# A minibinder against phosphopyruvate hydratase

Target, phosphopyruvate hydratase: MRLPVPCFNVINGGKHAGNVLPFQEFMIAPVKATSFTEALRMGAEVYAALKTIIKTKYGQDAVNVGDEGGFAPPIKHIDEPLPILMQAIEKAGHKDRFAICMDCAASEAYDADKKMYNMTFKNPEPTYVTGAQLQETYVKWASEYPIVSIEDPFNEDNFDEFTALTKALDGKAQIVGDDLTVTNVERVRVAIDQKCCNSLLLKINQIGSIT

Starting binder: MSRGRYKIRMEAGIFIDDDGDIFAMIKISIFEDDDDGFDLEDLTEQLEEKYKEAIEILEAIERR

Computed backbone of the complex, before any changes:
């Protein structure tokens, strides 16, 4: 097995965060590191720079860590996290040495009656977008930022939206189905037949905790 | 002691891509108790200790 890439969960949104950001996790990966020690140091350095930037931009309380780790700053717009991460990477001296991974957990935002995604689902005032509009956002981000992985970009039952995005990105980023497949052989077969994903999550194990 | 300042969680994801290649990522989450004691060298040290544990576990799983 190739050595695993460390992927730092540094900005959180979604159902469990106290901000309006609908996407669950933004992660950074030191893809240009040549050893584990270097990779971990680079990640820690960017984490430190990010903490300073968030504190400056959103205030001291914004660096309090949520239930899932990572920072949960009071972000108002979905396009704020990526520039902030790029700023942190550059501030730490690692320009062009990191990639970005996302876990959108988009099922949490989906309104089945409207067949749209509420991008402010944690607020009383909704902001609805279609899957096609979300695809435009993901494609734009993939062209502008070093995004290499997007997990669960759409509602878990919307296979056609996964297929369209996977095709539109044409391998620029991995489209990972976790909620989509739910460790279910039938759903995995549909995903393969429709080319919904180009990566499947097989197993998750918590490491370093005894439970 | 500085060892109690951070909690570090590591989760291994095992993936298969379109080419049938298997790869792993280790997701790292960092939890801090407060801001007034941040120490980059200490954080880096704890990350290295925890990551060594994670690699040993993954290697044991791969052998099975």

Every structure and binding outcome described here was computed, and none was measured.

## The helix and the strand beside it

If the binder carried D35→I and L43→Q, its binding was predicted to be poorer, so the starting sequence remained the working design. Helix residue L43 had rested against the target's A44 and Y47, while D35 lay in a loop with no lasting contact. The variant could not be placed reliably on the target. A polar glutamine on that nonpolar patch seemed the likelier cause, although neither substitution was tried alone.

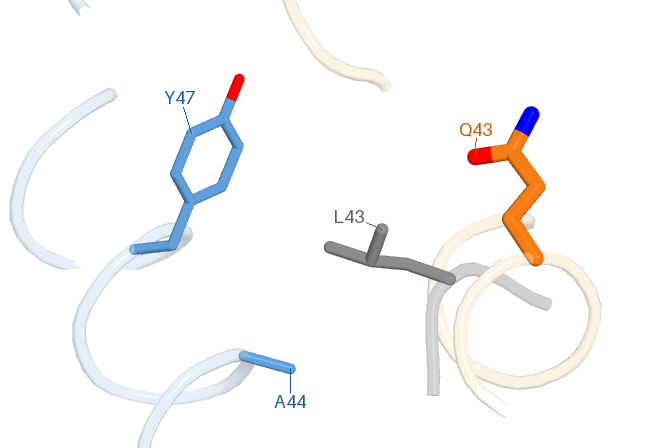
L43→Q near target A44 and Y47, with the variant laid onto the earlier design's pose, the old side chain gray, the new one orange and target residues blue. The close-ups each come from a single predicted structure, whose polar contacts are dashed; the text follows the consensus of the predictions, so the two can differ.

Predicted binding after A54→V and L58→F remained comparable, and the pair was not kept. Both larger helix side chains still met target I207, and F58 also reached target P4, as the leucine had. Small packing gains elsewhere came with the loss of binder E62's hold on target M1. This patch apparently accepted extra nonpolar bulk without rewarding it.

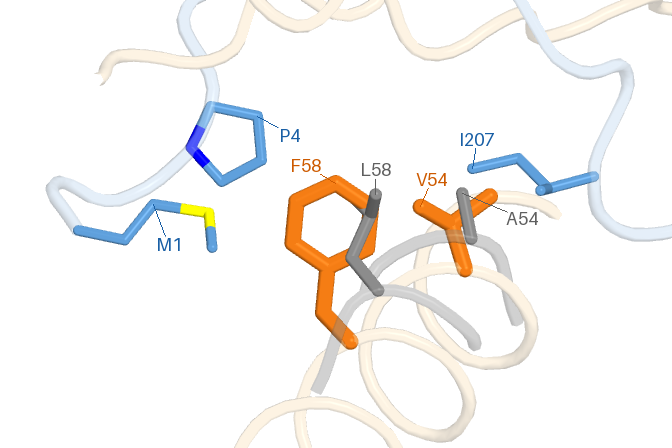
L58→F and A54→V beside target M1, P4 and I207.

Judged against the working design, I30→K, E53→L and L58→Q gave greatly diminished predicted binding and were discarded. I30, on the binder's second strand, had leaned on target Y47. In the helix, L58 had covered target P4 and I207, and E53 had only grazed the latter. No dependable complex emerged, plausibly because hydrophobic contacts had been handed to charged or polar side chains, which are costly to bury.

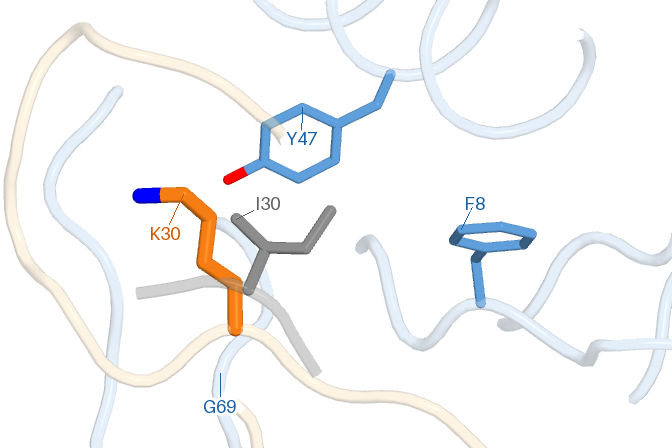
I30→K among target F8, Y47 and G69.

The binder was next changed by I26→N, E32→R and E53→R. Severe impairment followed in the prediction, and the working design stood. Second-strand I26 had touched target P4 and formed backbone hydrogen bonds with V5 and C7. Binder E32 had made a hydrogen bond to target Y47 and a salt bridge to K51. With the variant's position unresolved, the reasons were tentative: asparagine suits strands poorly, and arginine at 32 would face a like charge.

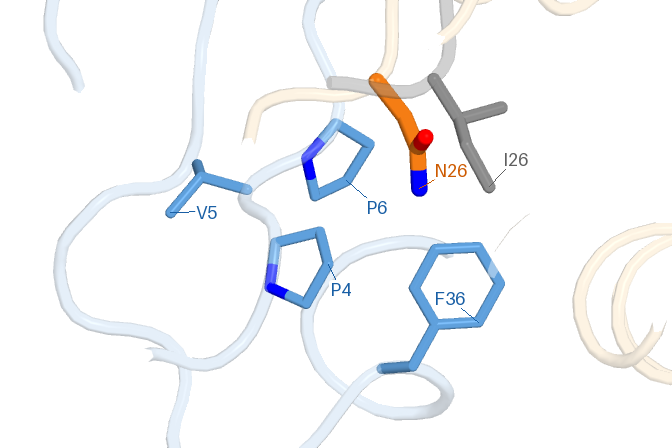
I26→N near target P4, V5, P6 and F36.

## The paired strands and their surroundings

The main point about I14→D, D17→L and E48→Q was that they sharply weakened the modelled interaction, so none was retained. I14, on the first strand, had paired its backbone with target L202 and K203. Binder D17 had only skimmed target N198 and S199, and helix residue E48 had lain against target L40. The variant found no convincing placement. Aspartate, charged and a poor strand former, may have disrupted the pairing.

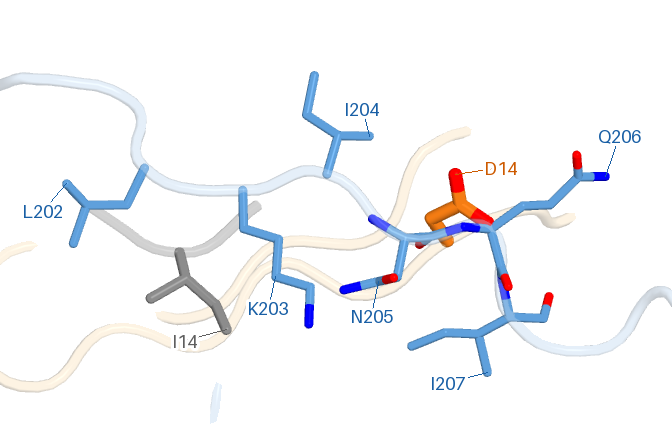
I14→D, overlaid on the earlier design's pose, alongside target residues L202 through I207.

The variant with F15→I, K27→I and K50→G underperformed the working design in predicted binding and was dropped. Binder position 15 left target V176 and L201 for Q174. Isoleucine at 27 gave up the lysine's salt bridge to target E25 and most of its packing, and glycine at 50 no longer reached target G208. The backbone bond from binder I14 to target K203 also disappeared. Any of these losses could have contributed.

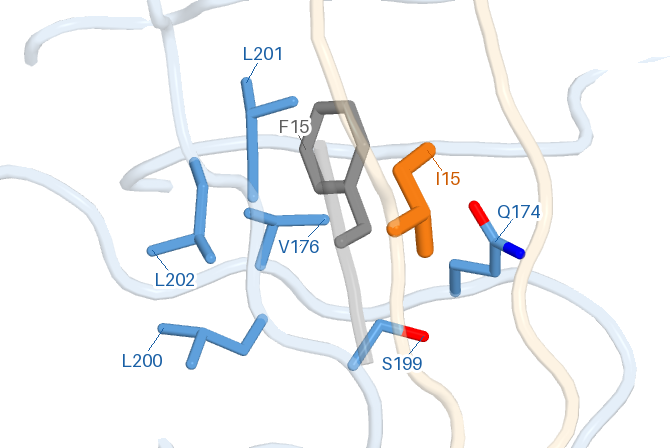
F15→I near target Q174, V176 and L201.

With E32→W and L40→N, binding was expected to be far poorer, and the working design was again left unchanged. Tryptophan could not replace E32's salt bridge to target K51. Asparagine put a small polar group where the binder's helix residue L40 had nestled against target R41, A44 and E45. Either might explain the result, but there was no trustworthy model of the new contacts.

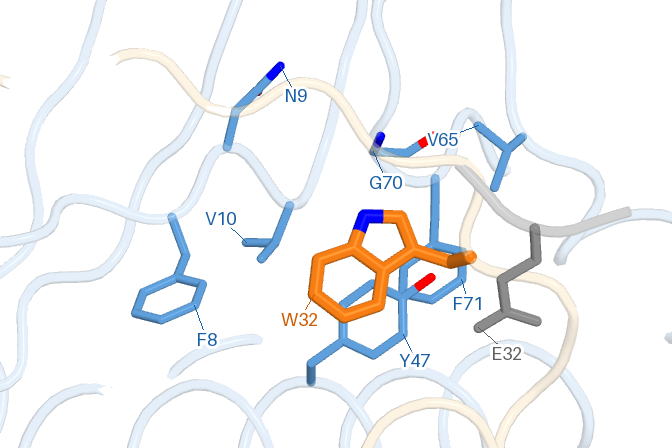
E32→W, overlaid on the earlier design's pose, with target residues including F8, Y47, V65 and F71.

Computed binding deteriorated after I26→A, D34→S and A54→P, which were set aside. How this variant sat on the target was uncertain. Alanine at 26 probably offered less to target P4, and proline could have distorted the helix where A54 had met target I207. Loop residue D34 had no stable contact to lose.

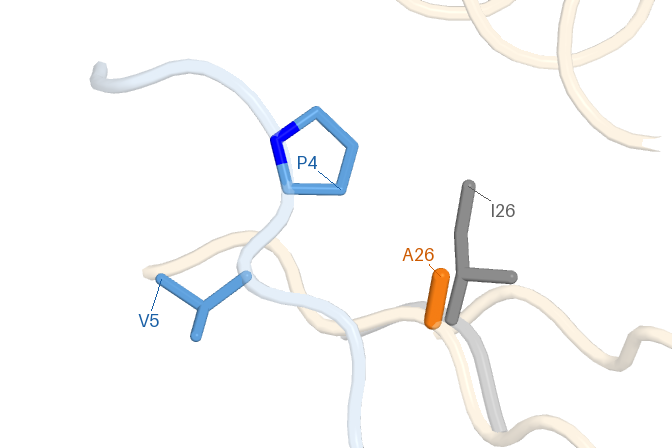
I26→A beside target P4 and V5.

## The middle of the helix and the first strand

Compared with the working design, T44→V, Y51→F and E59→K conferred improved predicted binding, and all were carried forward. F51 lost the tyrosine's hydrogen bond to the backbone of target P4 but stayed seated among P6, F36 and L40. V44 met target R41 as threonine had, position 59 stayed clear of the target, and binder I55 gained contact with target F36. Removing hydroxyls may have suited this largely nonpolar face, though no substitution could be credited individually.

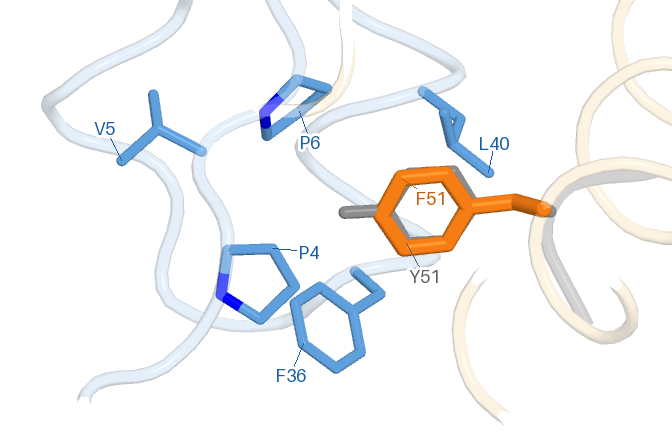
Y51→F among target P4, P6, F36 and L40.

The next step introduced A12→I and F15→Y on the first strand. The predicted result was enhancement, making this the working design. In the preceding model A12 had merely brushed target I204, whereas I12 lay against I207 and made a backbone bond to N205, contacts the alanine had shown at the start. Y15 kept target V176 and L201 and added L200. A strand-favoring isoleucine and a slightly larger aromatic group may together have steadied the pairing.

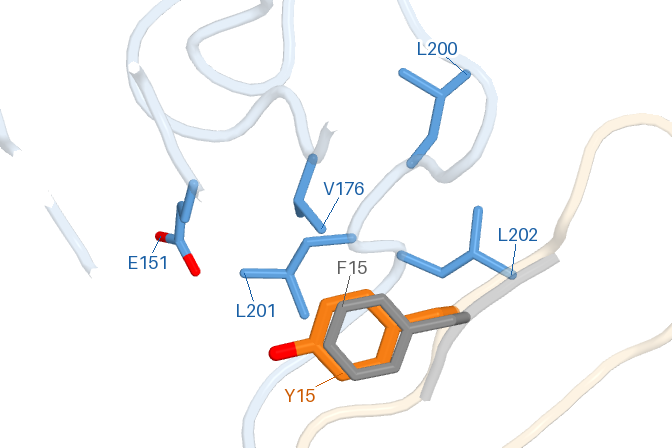
F15→Y near target E151, V176, L200 and L201.

## Around the target's N-terminus and sheet edge

As for I14→V and E62→D, they left the predicted interaction about where it was and were not adopted. V14 preserved the backbone bonds to target L202 and K203 while shedding packing against M1 and K203. D62, near the helix end, still touched target M1. Backbone pairing seemed to matter more at position 14 than the extra methyl group.

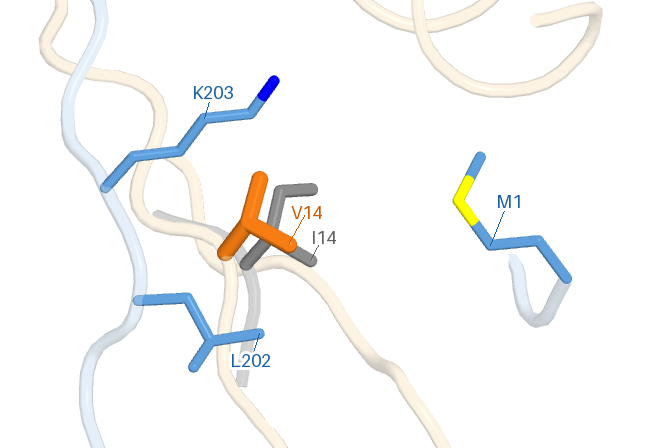
I14→V beside target M1, L202 and K203.

The modelled binding of the I22→K and A24→P variant paralleled that of the working design, which stayed in place. On the second strand, K22 let go of target M1. Proline at 24 picked up that contact and kept target P4 but, lacking an amide hydrogen, made no backbone bond to V5. Contacts along the first strand also shifted, and the gains and losses may have cancelled.

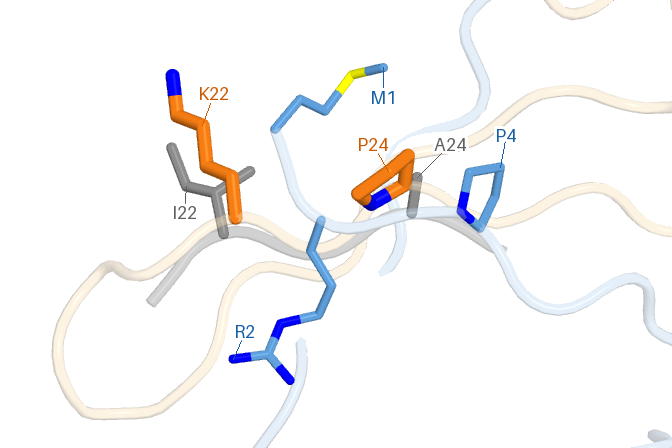
A24→P and I22→K near target M1, R2 and P4.

If G13→F, D18→E and F23→H were made, binding was predicted to be comparable, so this variant was passed over. F13 settled against target L201 and I204, where glycine had made little contact, while H23 lost the phenylalanine's contacts with target R2 and Q174. Loop residue E18 engaged target N198 as aspartate had. Packing gained on one strand possibly offset packing lost on the other.

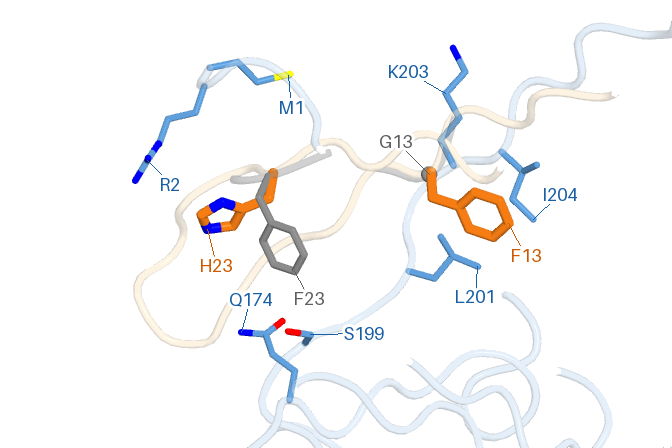
F23→H and G13→F with target residues including R2, Q174, L201 and I204.

Predicted binding improved after D18→E, I57→V and E62→M, and this variant became the working design. E18 retained the backbone bond to target N198 but not the packing. In the helix, V57 still met target I207, and M62 replaced a charge against target M1 with a nonpolar chain. Nearby, binder L58 reached target M1 and binder I61 reached target N205, while on the second strand I28 gained target P6. A better-seated helix end was a plausible explanation, though the substitutions were not separated.

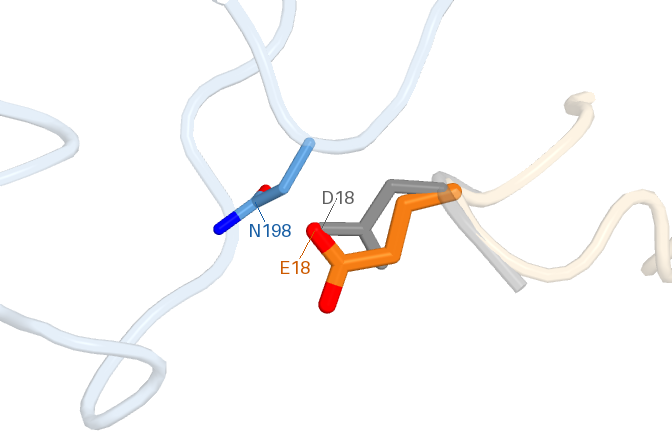
D18→E beside target N198.

Set against that working design, G13→F and I55→V brought no appreciable change in predicted binding and were left out. F13 again covered target L201 and I204, and helix position 55 traded target P4 for F36. As in the earlier F13 variant, binder K27 stopped packing against target E25. The ring's added contacts had come with no overall gain in either setting.

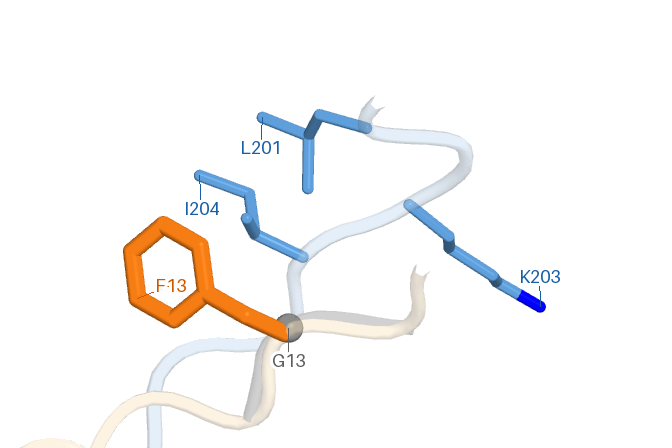
G13→F near target L201, K203 and I204.

## The interface as a whole

The best design combined A12→I, F15→Y, D18→E, T44→V, Y51→F, I57→V, E59→K and E62→M. It was predicted to bind far better than the starting binder, and its interface was modelled with confidence.

Final binder: MSRGRYKIRMEIGIYIDEDGDIFAMIKISIFEDDDDGFDLEDLVEQLEEKFKEAIEVLKAIMRR

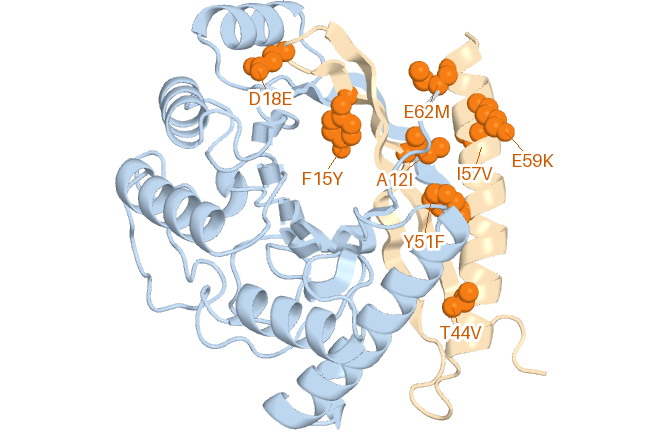
The whole final complex, with the target pale blue, the binder pale orange and side chains that differ from the start as orange spheres.

The predictions favored a binder whose strands paired with the target's backbone, the first along N198 to I207 and the second along C7 to N9. On those binder strands they favored branched nonpolar residues at 12, 14, 26 and 30, and an aromatic ring at 15 over target V176 and L201. Lysine at 27 and glutamate at 32 supplied charge partners for target E25 and K51. On the binder's helix they favored a hydrophobic face: leucines at 40 and 43 against the target's helix, phenylalanine at 51 among target P6, F36 and L40, and nonpolar residues at 57, 58 and 62 toward target I207, P4 and M1.

Extra bulk at binder positions 13, 54 and 58 was tolerated without evident benefit. Since every step combined substitutions, the cautions remained inferences, but the predictions argued against polar or charged side chains at the hydrophobic anchors, against giving up the salt bridges at 27 and 32, and against glycine or proline within the helix.